Client: The target is phosphoribosylformylglycinamidine synthase subunit PurS: MKAHVYVTLKRTVLDAQGQTVADALRRMNYKGVADVRQGKYFLLTLDATAAADPTAAEAEVNRIAREILVNPVIEEYSFRLEP

The starting minibinder is: GSEEARRALKALRKKFEGLIERMTSPEIAMYLGEMFMGDFEYLKAMLPFFPESKKEEIRMFIKLLRDMGKKFLARAEKVKREQQ

A model of the two together, with the target as the first chain:
Amino acid sequence: MKAHVYVTLKRTVLDAQGQTVADALRRMNYKGVADVRQGKYFLLTLDATAAADPTAAEAEVNRIAREILVNPVIEEYSFRLEP
Amino acid sequence: GSEEARRALKALRKKFEGLIERMTSPEIAMYLGEMFMGDFEYLKAMLPFFPESKKEEIRMFIKLLRDMGKKFLARAEKVKREQQ
């Protein structure tokens, strides 16, 4: 079982790298892109014991993201489990 | 508004202070401390580019990042000493 954790800056926090990319795309005439936000990605590989109870696995991944992977002062996150 | 931000940051501080008190891994405490200090430095550098109406809220974020980063790093040292 794998967990895909996606972390970005909150909308209220300026994303300088995302803005730089968005500006570059505009200069290159990629007109269909309204905004770019850069973030962190974590791939967690869960062993068979952790994966045996999907509900418990989800709760554990959420706790790891919330407590370790994400700084909730300036970031937000989402994740999905892949069996 | 600004009052909602203060309440949310106070709740986050309490949650992180609780995590710090129960942290038994000097490696994870170090990782979190460095993450908070890095985010502190980033947001501090970006402060001049925020709209004036947002700067007070961003200063509150900067202070919390620094305070928590220092506490995690201090926790890492304390736990490491206690394991020796």
């Amino acid at each position: 079982m794998k967990a895909h954790v996606y972390v970005t800056l909150k909308r209220t926090v300026l994303d300088a790298q995302g803005q730089t990319v968005a500006d570059a795309l505009r200069r290159m005439n990629y007109k269909g892109v309204a905004d770019v936000r850069q973030g962190k990605y974590f791939l967690l590989t869960l062993d068979a014991t952790a994966a045996a109870d999907p509900t418990a696995a989800e709760a554990e991944v959420n706790r790891i993201a919330r407590e370790i992977l994400v700084n909730p002062v300036i970031e937000e996150y989402s994740f999905r489990l892949e069996p | 508004g600004s009052e909602e931000a203060r309440r949310a940051l106070k709740a986050l501080r309490k949650k992180f202070e609780g995590l710090i008190e129960r942290m038994t891994s000097p490696e994870i405490a170090m990782y979190l401390g460095e993450m908070f200090m890095g985010d502190f430095e980033y947001l501090k550098a970006m402060l001049p580019f925020f709209p004036e109406s947002k700067k007070e809220e961003i200063r509150m974020f900067i202070k919390l990042l620094r305070d928590m980063g220092k506490k995690f790093l201090a926790r890492a040292e304390k736990v490491k000493r206690e394991q020796q």

Consultant: All structures and binding effects here are computed by a model, not measured.

Client: The first design changes the binder's Y to M at position 42. Y42 hydrogen-bonds to the backbone of target L14 and A16 and rests against A16. Would you keep it or drop it?

Consultant: Drop it; predicted binding suffers. The binder cannot be placed reliably, so its contacts are unknown, but methionine lacks the hydroxyl that probably anchors this spot.

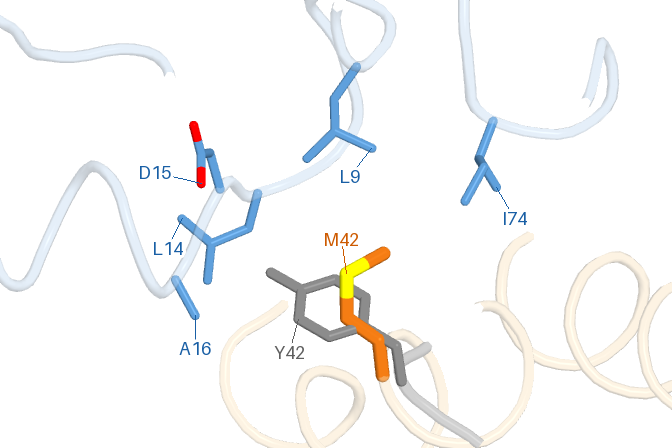
Y to M at position 42 near target L14, D15 and A16, with the old side chain gray, the new one orange and target residues blue. Throughout, dashed lines are the polar contacts of just the one model drawn; the description keeps to bonds found in a majority of the models.

Client: Would you expect F to K at position 61, where the phenylalanine on helix 3 touches target V73, to loosen the hold?

Consultant: No, it greatly tightens the predicted hold, and this design becomes the incumbent, the base for further mutations. K61 still touches V73, so the contacts don't explain the gain.

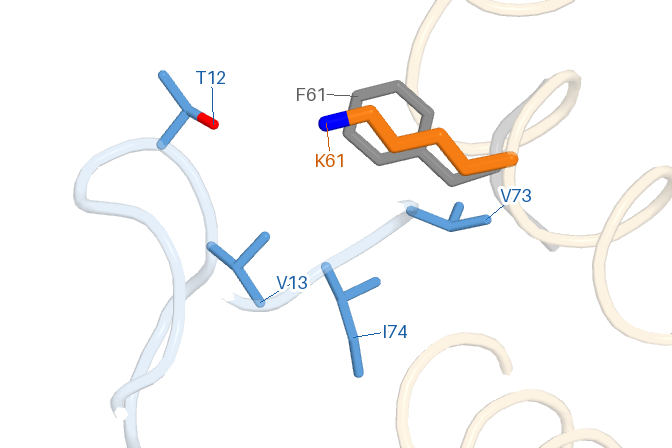
F to K at position 61, near target V73 and I74.

Client: L19, on helix 1, lies against target E67. What follows from L to Y at position 19?

Consultant: Nothing, as modelled, so L19 stays. Tyrosine also reaches E67, while binder R22 loses its salt bridge to that residue at no apparent net cost.

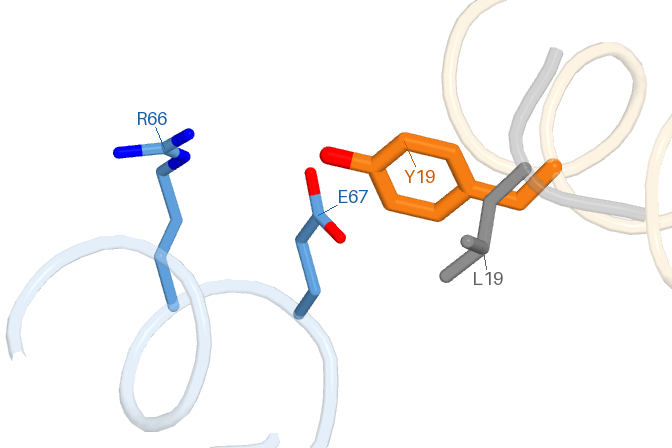
L to Y at position 19, near target R66 and E67.

Client: F49, on helix 2, only grazes target L14. After F to R at position 49, is binding more or less avid?

Consultant: More avid, the prediction suggests, and R49 joins the incumbent. It brushes target L14, A16 and Q19, and binder Y42 gains contact with A16. A polar side chain may suit this rim better.

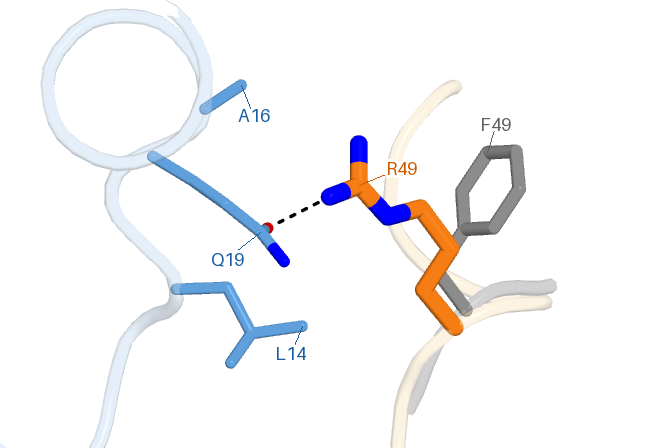
F to R at position 49, near target L14, A16 and Q19.

Client: F36, on helix 2, leans on target N71. Give me a call on F to L at position 36: keep, cut or indifferent?

Consultant: Indifferent; predicted binding is flat, and F36 stays. Leucine also meets N71, so the ring seems dispensable, though binder Y42 slips off target L9.

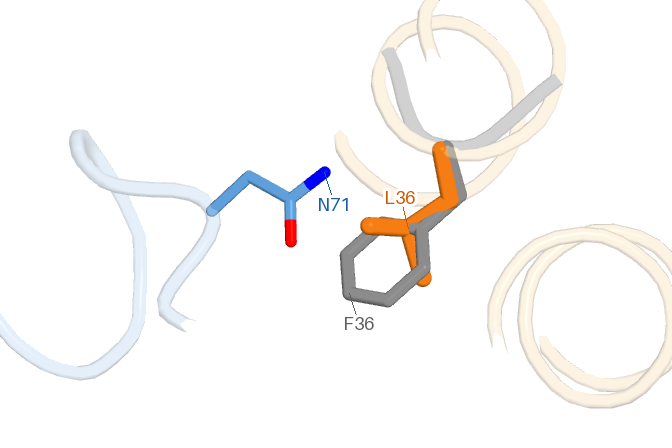
F to L at position 36, near target N71.

Client: F50, in a binder loop, sits against target V13 and L14. Say what F to H at position 50 does to the interaction.

Consultant: Nothing notable in the model, so the incumbent stands. Histidine touches L14 and hydrogen-bonds to its backbone, but binder M46 loses target L14 and A16, perhaps cancelling any benefit.

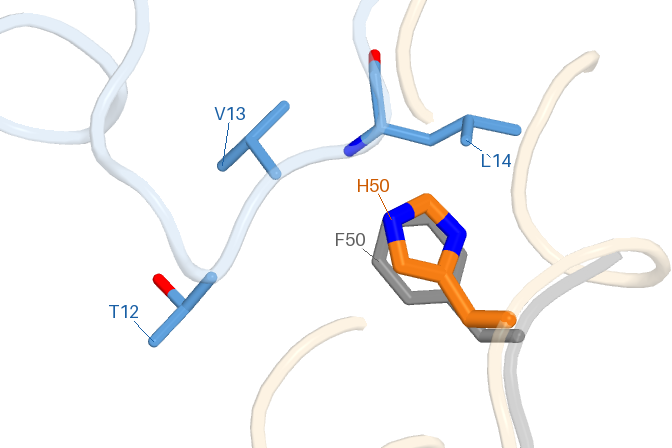
F to H at position 50, near target V13 and L14.

Client: F16, on helix 1, covers target P72 and V73. Would you keep or drop F to Y at position 16?

Consultant: Drop it; computed binding suffers. Tyrosine retains only P72, and binder L19 and R22 lose target E67. Binder K15 and K61 approach like charges, target R66 and K10, although K61 gains a hydrogen bond to the V73 backbone. Accommodating the hydroxyl may shift the binder unfavorably.

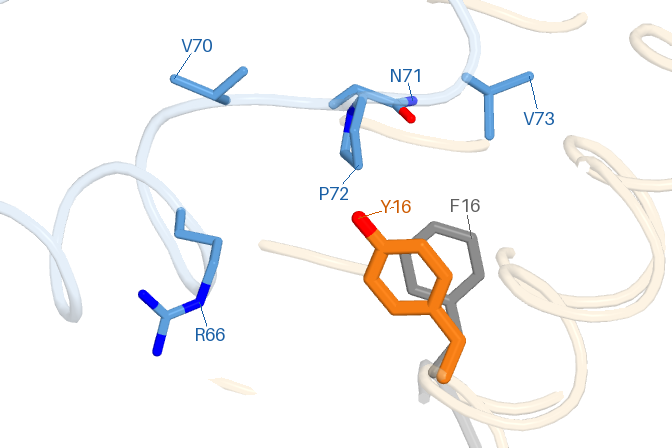
F to Y at position 16, near target R66, P72 and V73.

Client: Would Y to R at position 31 with Y to I at position 42 loosen the hold? Y31 touches target I68, while Y42 touches target L9 and A16 and makes its two backbone hydrogen bonds.

Consultant: Yes, the predicted hold loosens sharply. R31 hydrogen-bonds to the I68 backbone, but I42 has no lasting contact. Losing Y42 plausibly contributes, though this design cannot separate the mutations.

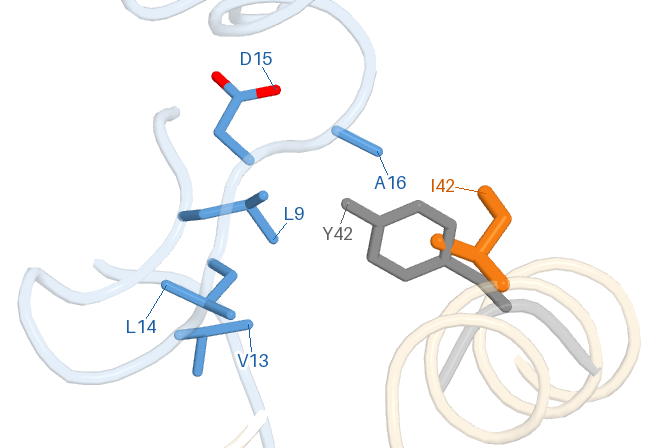
Y to I at position 42, near target L9, L14 and A16.

Client: D39 hydrogen-bonds to target N71 and touches I74, close to the negative E75, while binder L65 meets target V73. Briefly, what comes of D to E at position 39 with L to A at position 65?

Consultant: A steep predicted decline. No trustworthy arrangement of the complex emerges. The longer acid might fit poorly, or alanine might leave a gap, but neither can be singled out.

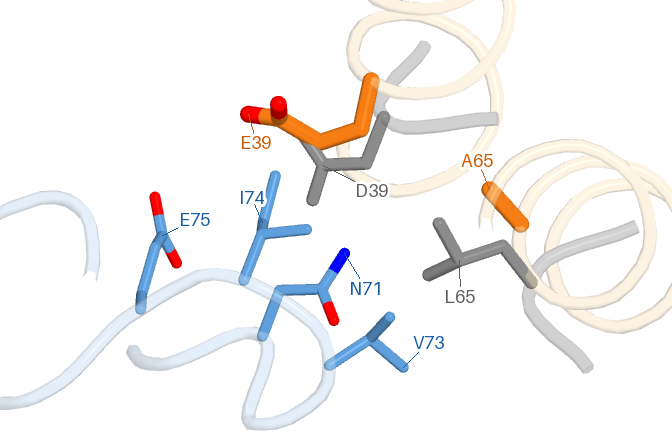
D to E at position 39 and L to A at position 65, near target N71, V73, I74 and E75.

Client: F16 contacts target P72 and V73, and binder R22 pairs with target E67. After F to G at position 16 and R to E at position 22, is binding more or less avid?

Consultant: Apparently neither; modelled binding looks unchanged, and the incumbent stays. Neither new residue steadily engages the target, so the ring and salt bridge may contribute little. That suggests tyrosine's trouble at position 16 goes beyond lost contacts.

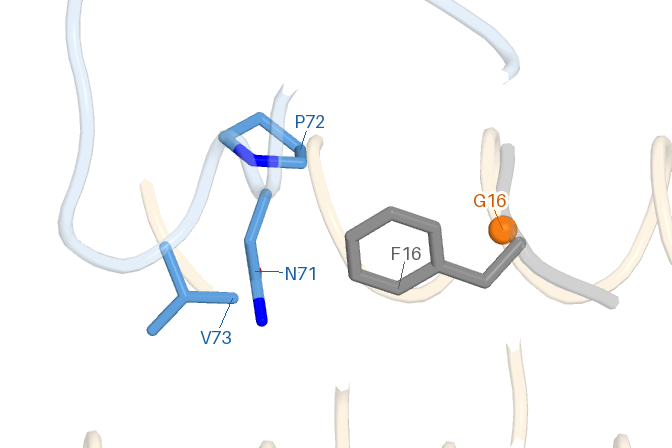
F to G at position 16, near target P72 and V73.

Client: On helix 2, I28 and L32 both press against target I68. What is your call on I to M at position 28 with L to Y at position 32?

Consultant: Cut; predicted binding worsens. M28 keeps I68, and binder Y32, Y31 and K61 gain hydrogen bonds to the target backbone at E67, I68 and V73, respectively. However, binder F16 loses V73, and L19 and R22 lose E67. The added bulk may displace helix 1, with either mutation responsible.

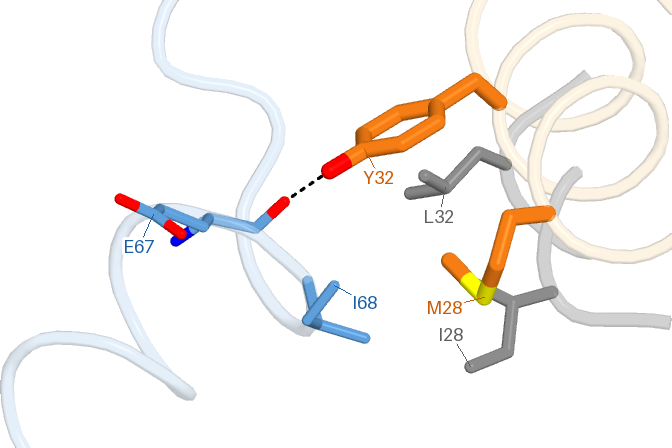
I to M at position 28 and L to Y at position 32, near target E67 and I68.

Client: M46 nestles against target L14 and A16, while binder R81 has no stable target contact. What does M to D at position 46 with R to E at position 81 do?

Consultant: It loosens the modelled interaction. D46 only skims those residues, and E81 remains unengaged. A short, charged side chain probably suits this nonpolar patch poorly, though the charge reversal at 81 could also matter.

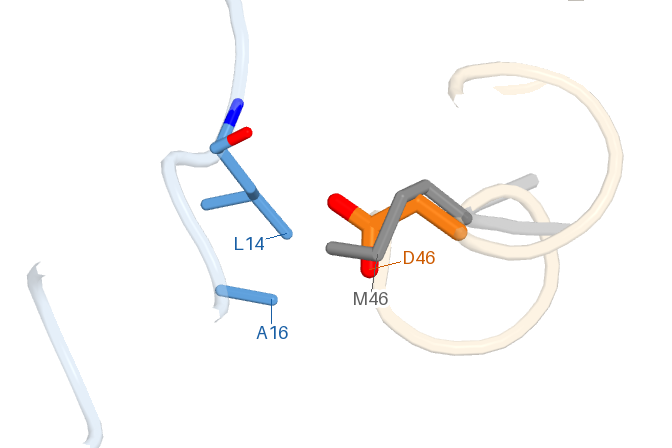
M to D at position 46, near target L14 and A16.

Client: Would you keep or drop F to M at position 50, replacing the ring against target V13 and L14?

Consultant: Either way; predicted binding doesn't shift, so the incumbent stands. Methionine holds only V13, while binder R49 settles onto L14, possibly compensating. Binder Y42 loses its packing against target A16.

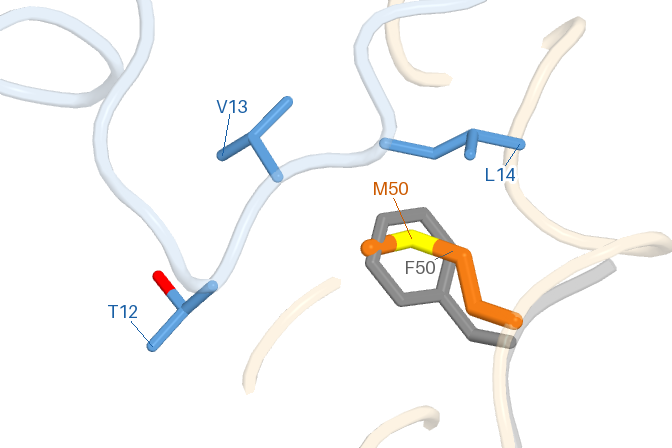
F to M at position 50, near target V13 and L14.

Client: R49 makes only glancing contact with target L14, A16 and Q19. Would you expect R to L at position 49 to loosen the hold?

Consultant: Yes, it loosens in the prediction. Leucine merely grazes L14, as phenylalanine does. Both nonpolar residues trail arginine, suggesting that its reach or charge helps here.

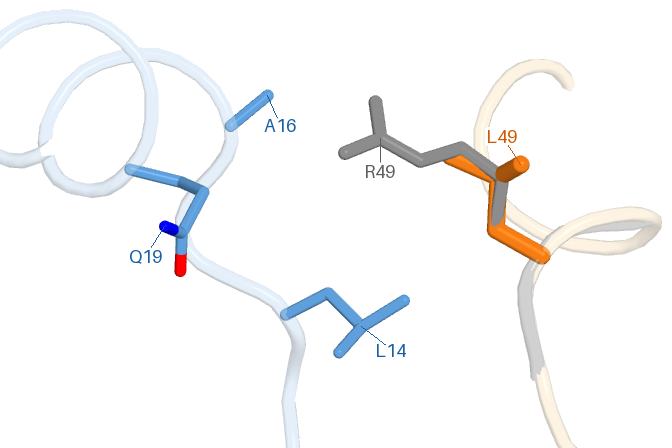
R to L at position 49, near target L14, A16 and Q19.

Client: Y42 touches target L9 and A16 and bonds to the L14 and A16 backbone. Describe the predicted effect of Y to F at position 42.

Consultant: Decline. Phenylalanine lies against target L9 and V13 but makes neither hydrogen bond. Only the hydroxyl is removed, so those bonds are the likely source of tyrosine's advantage.

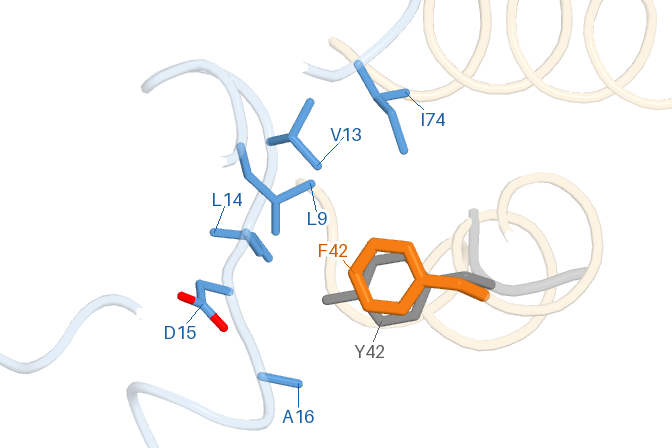
Y to F at position 42, near target L9, V13, L14 and A16.

Client: L32 contacts target I68, and binder F50 contacts target V13 and L14. After L to K at position 32 and F to Y at position 50, is binding more or less avid?

Consultant: More avid, as computed, and both mutations enter the incumbent. K32 still touches I68 and hydrogen-bonds to the backbone of target E67, I68 and V70. Y50 touches L14 and bonds to its backbone, while binder Y42 loses packing against target L9 and A16. Lysine's amine probably suits the exposed carbonyls where the target helix ends, but neither mutation appears alone, so the credit belongs to the pair.

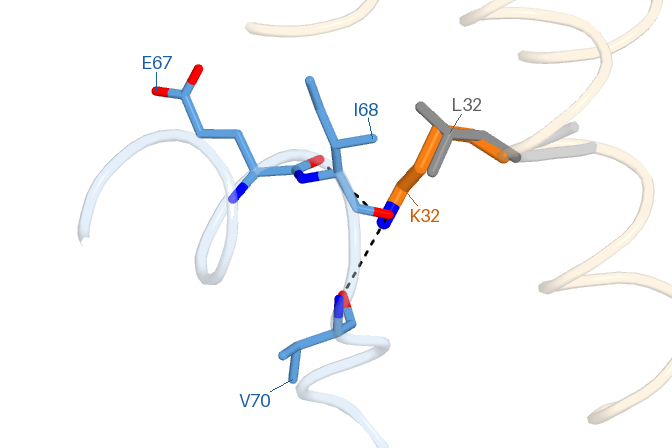
L to K at position 32, near target E67, I68 and V70.

Client: Keep, cut or indifferent on F to Q at position 36, where the ring rests on target N71?

Consultant: Indifferent; expected binding is flat, and F36 stays. Glutamine hydrogen-bonds to N71, apparently an even trade for the packing, and binder Y42 again rests against target A16.

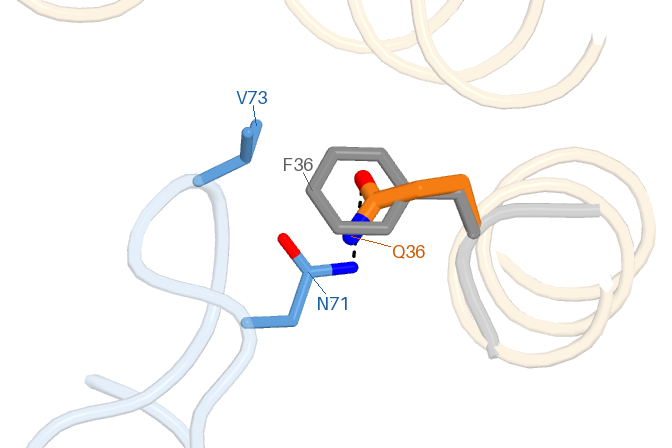
F to Q at position 36, near target N71 and V73.

Client: Which design is best overall?

Consultant: The one carrying K32, R49, Y50 and K61, predicted to bind far better than the start, with a confidently modelled interface: GSEEARRALKALRKKFEGLIERMTSPEIAMYKGEMFMGDFEYLKAMLPRYPESKKEEIRMKIKLLRDMGKKFLARAEKVKREQQ

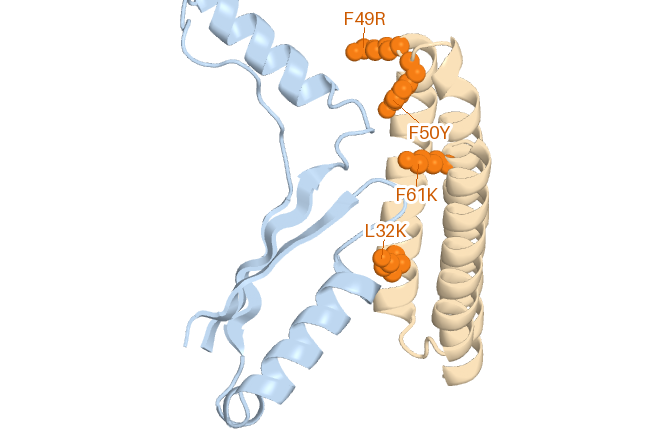
The whole final complex, with the target pale blue, the binder pale orange and side chains that differ from the start as orange spheres.

Client: What does this target want from a binder?

Consultant: The predictions favor hydrogen bonds to two stretches of target backbone, surrounded by nonpolar packing. Around target L14 and A16, that means tyrosine at binder position 42, probably a nonpolar residue like methionine at 46, and arginine at the rim position 49. Binder Y50 bonds to the same stretch and is favored together with K32, which reaches the second, from target E67 to V70.

Beside target V73, lysine is strongly preferred to phenylalanine at binder position 61. Binder D39 and L65 are best kept, since changing them together is very costly. Positions 19 and 36 tolerate the substitutions tried, as does 22 alongside glycine at 16.

The predictions argue against removing the hydroxyl at 42, adding one to the ring at 16, placing a nonpolar residue at 49, enlarging 28 and 32 together, or making 46 and 81 both acidic.